# Fitting an antibody Fv to a hydrophobic patch on acyl carrier protein

This site on a bacterial acyl carrier protein poses a mixed chemical problem. Its mostly helical surface carries nonpolar side chains alongside a serine, a histidine and acidic residues, so a binder has to cover greasy surface while accommodating polar neighbours. All structures and outcomes here come from computer prediction, not from experiment.

Target sequence: MKGTEREVIRDFIITKIAKNSEHREIADHDDIIEKGMIDSLGIMHLIGYLETTFEMKIGDDEILPENFTSVEAITSFVTQSR

Starting Fv: VH: QVQLQESGPGLVKPSETLSLTCTVSGGSIIGLVLLWGWIRQPPGKGLEWIGSIDYTGDTEYNPSLKSRVTISVDTSKNQFSLKMNSMTAADTAVYYCARLKIEPANRGSPGFATFFEYWGQGTLVTVSS VL: QSALTQPPSVSGAPGQRVAISCTGSSAIIGEDTPVHWYQQLPRTAPKLLIYGTNKKDSGVPDRFSGSQSGTSASLVITGLQPEDEADYFCQSRNENLEVQVFGTGTKVTVL

In silico complex, binder last:
Amino acid sequence: MKGTEREVIRDFIITKIAKNSEHREIADHDDIIEKGMIDSLGIMHLIGYLETTFEMKIGDDEILPENFTSVEAITSFVTQSR
Amino acid sequence: QVQLQESGPGLVKPSETLSLTCTVSGGSIIGLVLLWGWIRQPPGKGLEWIGSIDYTGDTEYNPSLKSRVTISVDTSKNQFSLKMNSMTAADTAVYYCARLKIEPANRGSPGFATFFEYWGQGTLVTVSS
Amino acid sequence: QSALTQPPSVSGAPGQRVAISCTGSSAIIGEDTPVHWYQQLPRTAPKLLIYGTNKKDSGVPDRFSGSQSGTSASLVITGLQPEDEADYFCQSRNENLEVQVFGTGTKVTVL
């Protein structure tokens, strides 16, 4: 199940969020915040998508860099929080 | 409980630089949808936003003050700071630090709401010879 | 320049309804730019009251409500209480200028 969630998350970031116009490839551990691929507005859109797609609630105290810096971090957060 | 506490001198001479620090306790300054702001209120008057900073150091400033304001953040100390150059009597005010929160304006909307969630107690800064 | 205008004062007897308006340009008040409200009791810091047009902060009494229509927002206090005597400020963000804007403030007096 984690692999399926990972690919859904990766695809959403690539297609709907990413600001980088070069390549549409993101490695699992790429720091998407430091690379400027996602900003605060993008984070809010991602949170809305995750809550809807995975039927979860994300608390304000969980919106931390360690949970959202990469595809791997986001996938682990979603899997752990369900 | 997140709490904010302003610290710095209460008296500043004309033309000198104001330096204030806000210490955040009961929570981390690090947060993806949090901003840390400075606001001032002259005695008996309204509120004026000075500027805001996020944990990465990205800033926004009130255009009317931008030329003389610098806001900085130190995540290792859980603090953020205000420097304001060239102080005059018109800058006498209570200075507040605050945590701002960012939320979507509406679901599916491209815009977002930013509001001042928690405020410090404020510190009076008087500019006088 | 961006401005949010409020009446300087409003008053009411205990138990009555008072409303505070907050008006601005379409760049500051609109569907994508909700208005927030703060209560400032005498000699204290402002405190968040209403955010996102109509959402109450934790612990805010039910007698407070917010609404927004066109380029105007309103804070309504029903069943006015003596402890509601305070200054009230609206606030919004001008997205184009990337600035935070506070309203001029309204003093609520309980008669």

Numbering runs sequentially along each chain rather than following an antibody scheme. The starting Fv meets the target through its heavy-chain loops CDR-H1, CDR-H2 and CDR-H3. Each step edits the parent, the best design so far, and is compared with it.

## CDR-H1 and the base of CDR-H3

Step 1 makes heavy-chain G31W/V33G/K101H. Gly31 grazes target Ile63, Val33 rests against target Ile43, Met44 and Ile63, and Lys101 forms a salt bridge with target Asp60. Predicted binding is reduced. The variant cannot be placed reliably on the target, and added bulk, lost nonpolar surface or lost charge could each be responsible.

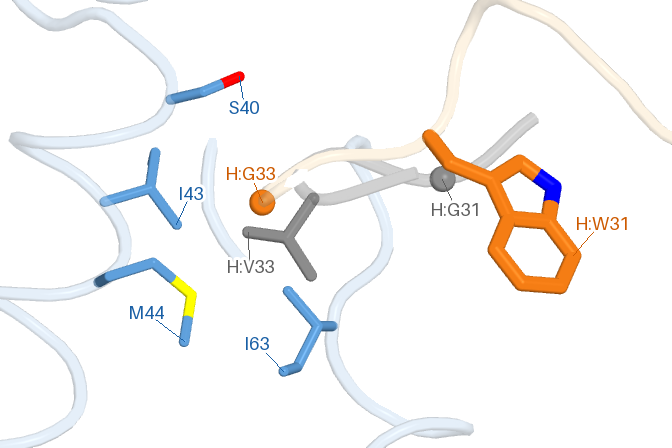
Heavy-chain V33G/G31W near target Ile43, Met44 and Ile63, with old side chains gray, new ones orange and target residues blue. In every panel, a dashed line is a polar contact in that particular model; the text follows the consensus of the predictions, so the two can differ.

Step 2 changes only the salt-bridge partner of target Asp60, with heavy-chain K101Y. This is predicted to impair binding, and no dependable complex emerges. Tyrosine cannot supply a positive charge, which suggests that the ion pair matters. The mostly neutral histidine of step 1 fits that reading.

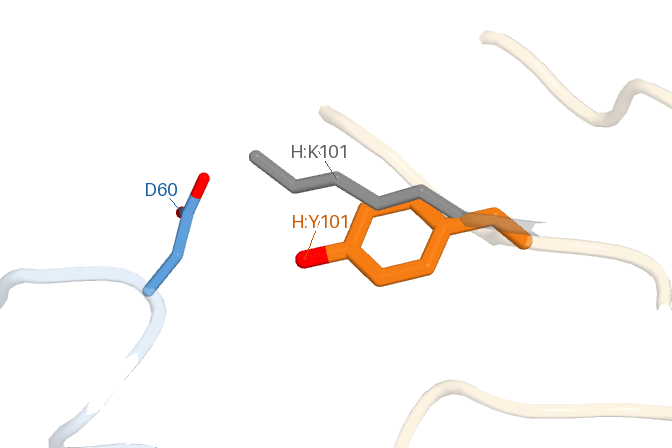
Heavy-chain K101Y beside target Asp60.

Step 3 is heavy-chain L32P/I102S. Leu32 nestles among target Ile33, Ile43, Ile63, Leu64, Pro65 and Phe68, with backbone hydrogen bonds to target Ser40 and Ile63. Ile102 lies against target Ser40. The pair reduces predicted binding and leaves the docking uncertain. Proline lacks both a backbone NH and leucine's reach, a plausible cause, though the serine may contribute.

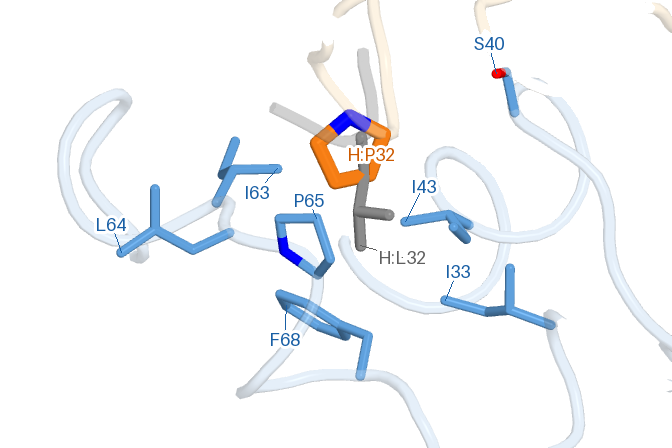
Heavy-chain L32P among target Ile33, Ser40, Ile43, Ile63 and Phe68.

In step 4, heavy-chain I30L/L32V alters the same leucine along with Ile30, which touches target Pro65. Predicted binding is reduced, with no trustworthy structure to inspect. Both edits keep their positions hydrophobic, so shape probably matters: the shorter, beta-branched valine may underfill the pocket, although its effect is not isolated.

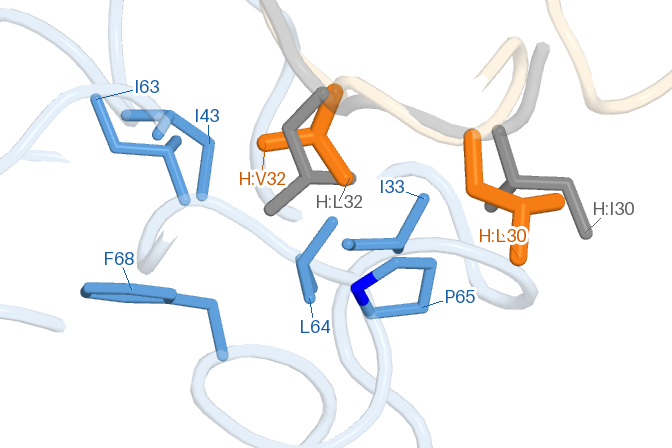
Heavy-chain L32V/I30L with target Ile43, Ile63, Pro65 and Phe68.

## The Leu41 contact and the Ile63 pocket of the target

Step 5, heavy-chain F112Y, adds a hydroxyl to the CDR-H3 ring that leans on target Leu41. Predicted binding is improved, and this variant becomes the parent. Tyr112 keeps the same contact and shows no new one, so the contacts do not explain the gain. A polar tip may suit a partly exposed ring.

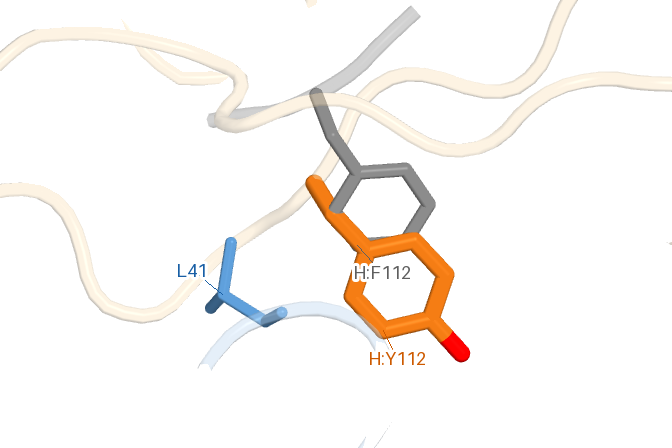
Heavy-chain F112Y next to target Leu41.

Step 6 applies heavy-chain L32W to the leucine in the pocket around target Ile43, Ile63 and Phe68. Predicted binding is greatly reduced, and the Fv has no well-defined position. This lone edit shows that position 32 is sensitive, probably because an indole is too large for a space that accommodates leucine.

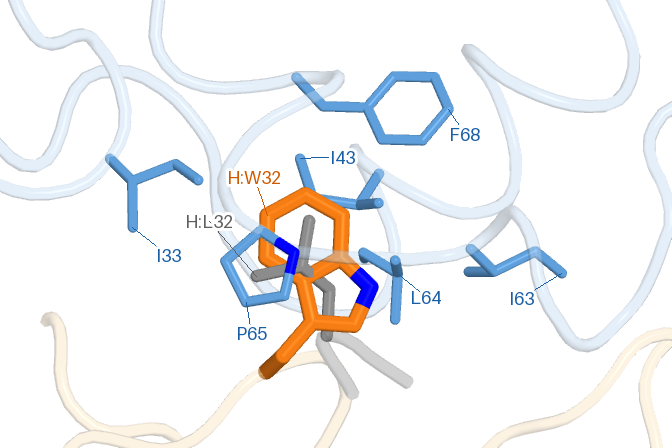
Heavy-chain L32W among target Ile33, Ile43, Ile63 and Phe68.

Step 7 combines heavy-chain Y55F/S109Y/Y112F. Tyr55 of CDR-H2 sits against target Pro65, Ser109 of CDR-H3 has no lasting contact, and Tyr112 meets target Leu41. The combination is predicted to impair binding severely, and its contacts cannot be read reliably. Undoing step 5 probably costs something, but the lost hydroxyl at 55 and the added ring at 109 may also count.

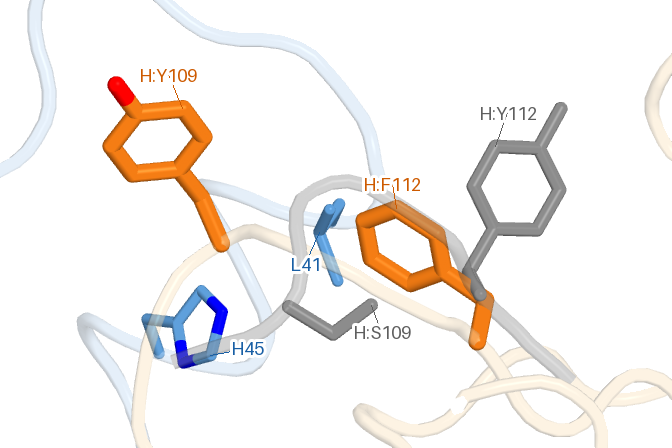
Heavy-chain Y112F/S109Y, laid onto the earlier design's pose, near target Leu41 and His45.

## Around target Met44, His45, Pro65 and Glu66

Step 8 is heavy-chain P104L, at a CDR-H3 proline that in this parent touches target Leu41, Met44 and His45. Predicted binding is essentially unchanged, and the parent stays. Leucine covers the same residues, while heavy-chain Ser109 gains a backbone hydrogen bond to target His45. Either nonpolar side chain seems adequate here.

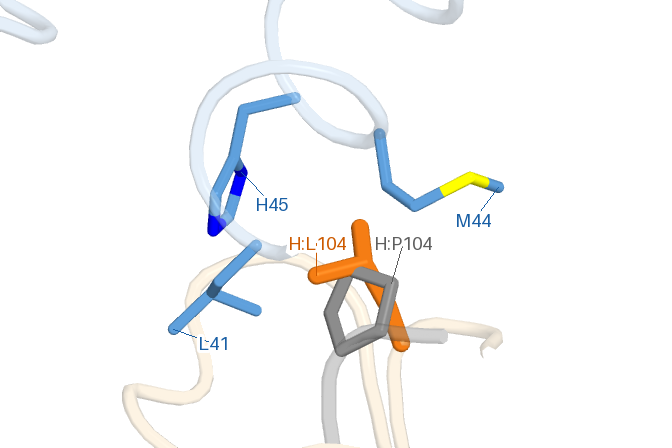
Heavy-chain P104L facing target Leu41, Met44 and His45.

Step 9 brings heavy-chain I30R/I102L. Ile30 contacts target Pro65, and Ile102 now only brushes target Ser40 and Met44. The edits are predicted to improve binding, and both carry forward. Arg30 keeps the Pro65 contact and adds a salt bridge to target Glu66, while Leu102 settles against Met44. Charge pairing and closer packing are both plausible sources of the gain.

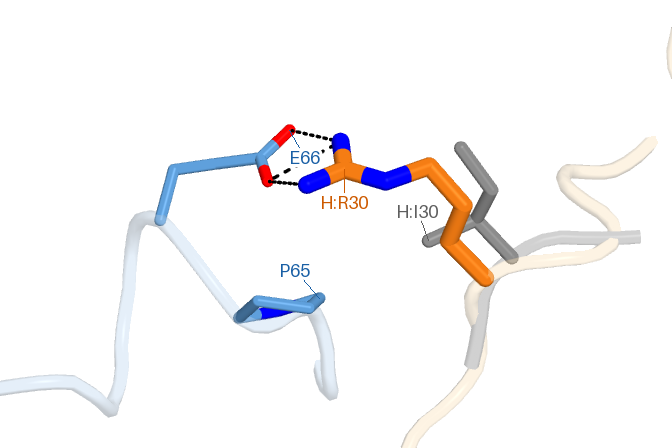
Heavy-chain I30R beside target Pro65 and Glu66.

Step 10 joins heavy-chain R30K/P104L with light-chain K56R. Arg30 engages target Pro65 and Glu66, Pro104 now rests on target Met44, and light-chain Lys56 in CDR-L2 has no stable contact. Predicted binding is about unchanged, so none is kept. Lys30 holds Pro65 but loses the salt bridge, Leu104 adds target His45, and heavy-chain Tyr112 reaches Met44. Light-chain Arg56 remains unengaged. The loss and the gains may cancel.

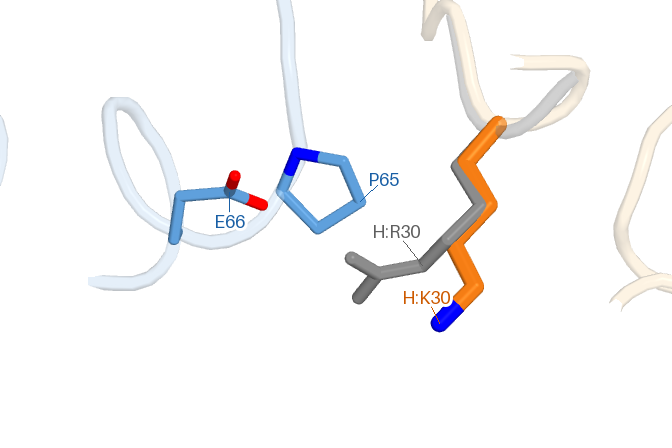
Heavy-chain R30K beside target Pro65 and Glu66.

Step 11, heavy-chain L32Y/Y55F, changes the pocket leucine and the tyrosine lying on target Pro65. Predicted binding is sharply reduced, and no convincing arrangement is found. Crowding by an aromatic ring at 32 would agree with step 6. However, Y55F also appears in step 7 and may share the blame.

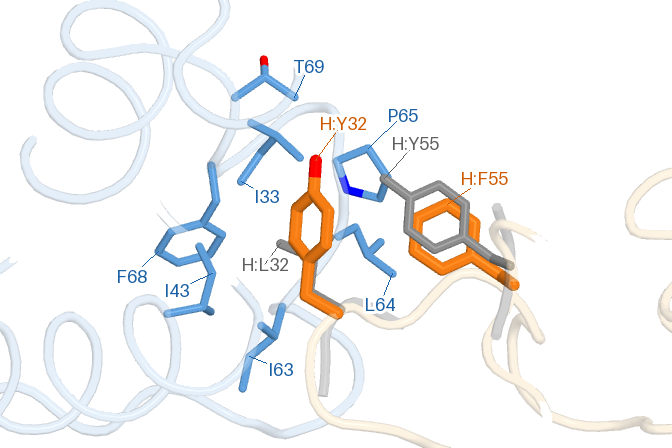
Heavy-chain L32Y/Y55F with target Ile43, Ile63, Pro65 and Phe68.

Step 12 makes heavy-chain V33T, where valine touches target Ile43, Met44 and Ile63. This leaves predicted binding roughly unchanged, and valine stays. Threonine retains Ile43 and Met44 but not Ile63. Its similar branched shape probably preserves enough of the packing.

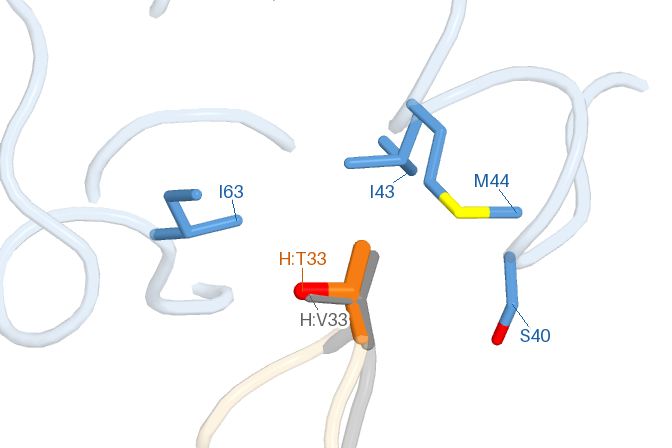
Heavy-chain V33T near target Ile43, Met44 and Ile63.

Step 13 pairs heavy-chain T56K/P104L. Thr56 in CDR-H2 makes no regular contact, and Pro104 lies on target Met44. Predicted binding is improved, and both edits enter the parent. Leu104 spans target Met44 and His45, heavy-chain Tyr112 gains Met44, and Lys56 finds no steady partner. The wider packing may pay off now that Arg30 is present, unlike in steps 8 and 10. Lys56 might instead help through long-range attraction to the acidic target.

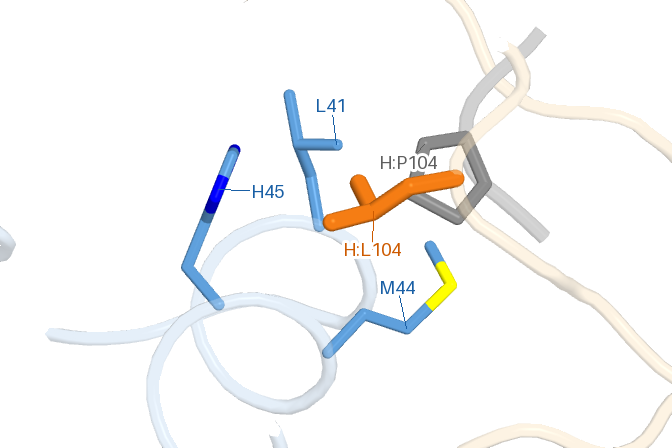
Heavy-chain P104L facing target Leu41, Met44 and His45.

## The face along target Met44 and the surrounding loops

Step 14 is heavy-chain V33I/L35R/G108D. Val33 meets target Ile43, Met44 and Ile63, whereas Leu35 in CDR-H1 and Gly108 in CDR-H3 lack persistent contacts. The set is predicted to improve binding and is carried forward. Ile33 has the same partners as valine, and neither Arg35 nor Asp108 gains one. Isoleucine may fill the space more fully, but the contacts do not reveal which edit helps.

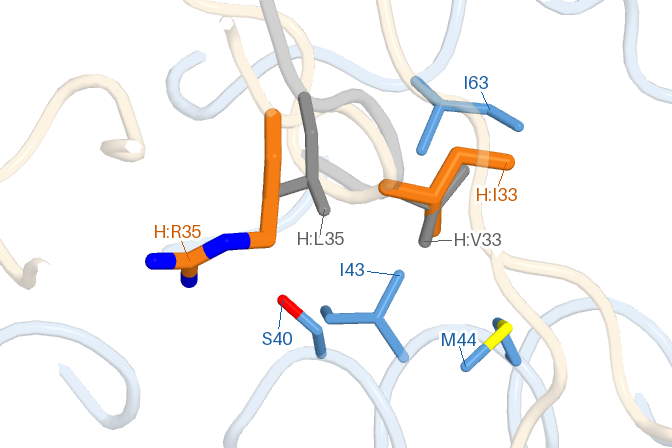
Heavy-chain V33I/L35R with target Ile43, Met44 and Ile63.

In step 15, heavy-chain L102S/L104I replaces the leucines that lie on target Met44, with Leu104 also touching target His45. Predicted binding is reduced. The new residues keep those partners, but heavy-chain Ser109 loses the backbone hydrogen bond to His45 that it has in the parent. Serine offers methionine less nonpolar surface, and beta-branched isoleucine may shift the loop. Either could explain the drop.

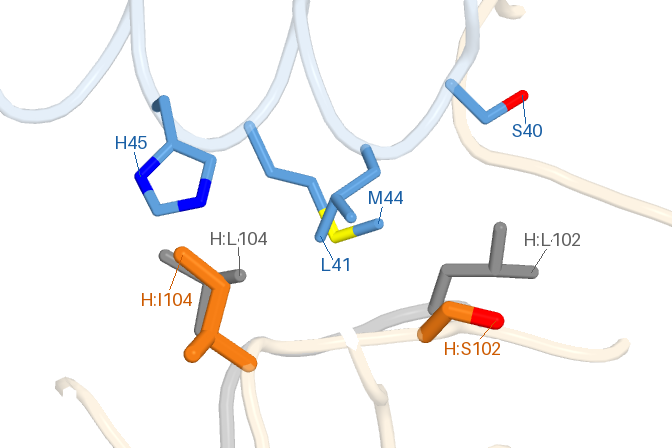
Heavy-chain L104I/L102S near target Ser40, Leu41, Met44 and His45.

Step 16 combines heavy-chain R107P/T114A in CDR-H3 with light-chain Q100A in CDR-L3. Arg107 only skims target His45, and the other residues make no consistent contact. With predicted binding practically unchanged, the parent is retained. Pro107 still skims His45, and neither alanine engages the target. The hydrogen bond from heavy-chain Ser109 disappears here too, so its loss alone probably does not account for step 15.

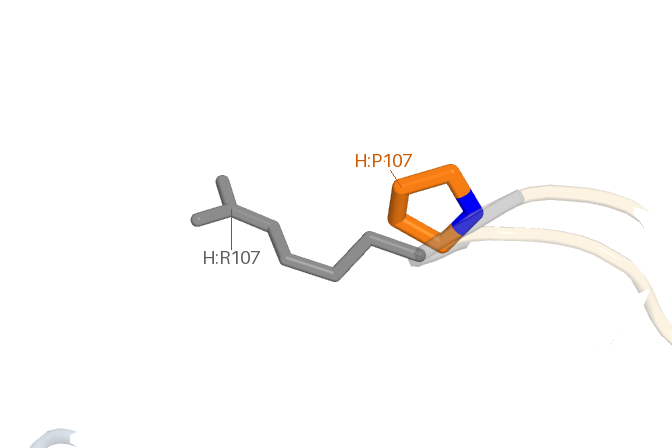
Heavy-chain R107P, with no target residue close enough to draw.

Step 17 makes light-chain N96S/Q100A, at CDR-L3 positions without a steady hold on the target. Predicted binding is more or less unchanged, and the edits are not kept. Neither replacement forms a contact, which fits an interface built on the heavy chain.

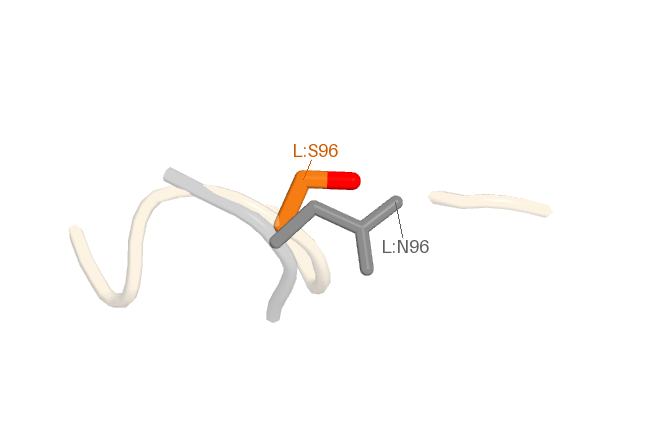
Light-chain N96S, with no target residue near enough to show.

## The whole interface

The best design is the one from step 14, with a confidently modelled interface and predicted binding greatly improved over the start. It carries heavy-chain I30R/V33I/L35R/T56K/I102L/P104L/G108D/F112Y and the original light chain.

Final Fv: VH: QVQLQESGPGLVKPSETLSLTCTVSGGSIRGLILRWGWIRQPPGKGLEWIGSIDYKGDTEYNPSLKSRVTISVDTSKNQFSLKMNSMTAADTAVYYCARLKLELANRDSPGYATFFEYWGQGTLVTVSS VL: QSALTQPPSVSGAPGQRVAISCTGSSAIIGEDTPVHWYQQLPRTAPKLLIYGTNKKDSGVPDRFSGSQSGTSASLVITGLQPEDEADYFCQSRNENLEVQVFGTGTKVTVL

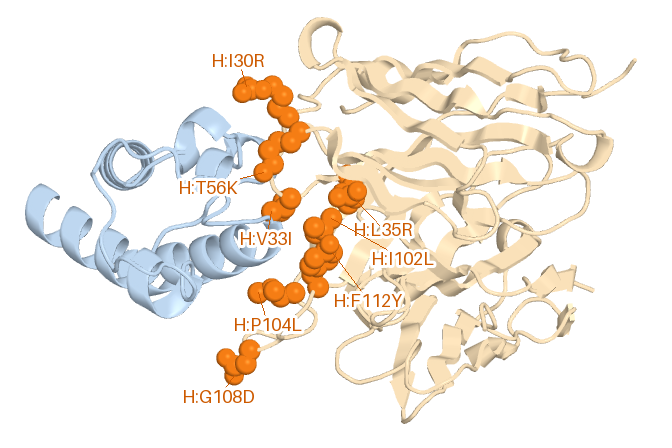
The final complex, with the target pale blue, the binder pale orange and side chains that differ from the start as orange spheres.

The predictions favor leucine at heavy-chain 32, where it fills the pocket of target Ile33, Ile43, Ile63, Leu64, Pro65 and Phe68 and makes backbone hydrogen bonds. Around target Leu41, Met44 and His45, they favor a largely nonpolar cover of heavy-chain Ile33, Leu102, Leu104 and Tyr112. Position 33 also accepts valine or threonine, and only Tyr112 is shown to help as a lone edit. At the acidic edge, they favor positive partners: heavy-chain Lys101 for target Asp60, and Arg30 for target Glu66, a bridge that lysine at 30 does not make in the modelled complex.

The clearest things to avoid are tryptophan at heavy-chain 32 and tyrosine in place of Lys101. Variants with proline, valine or tyrosine at heavy-chain 32, glycine at 33, serine at 102, or phenylalanine replacing Tyr55 on target Pro65 also have reduced predicted binding, though always in company with other edits. The light-chain positions tried appear to matter little.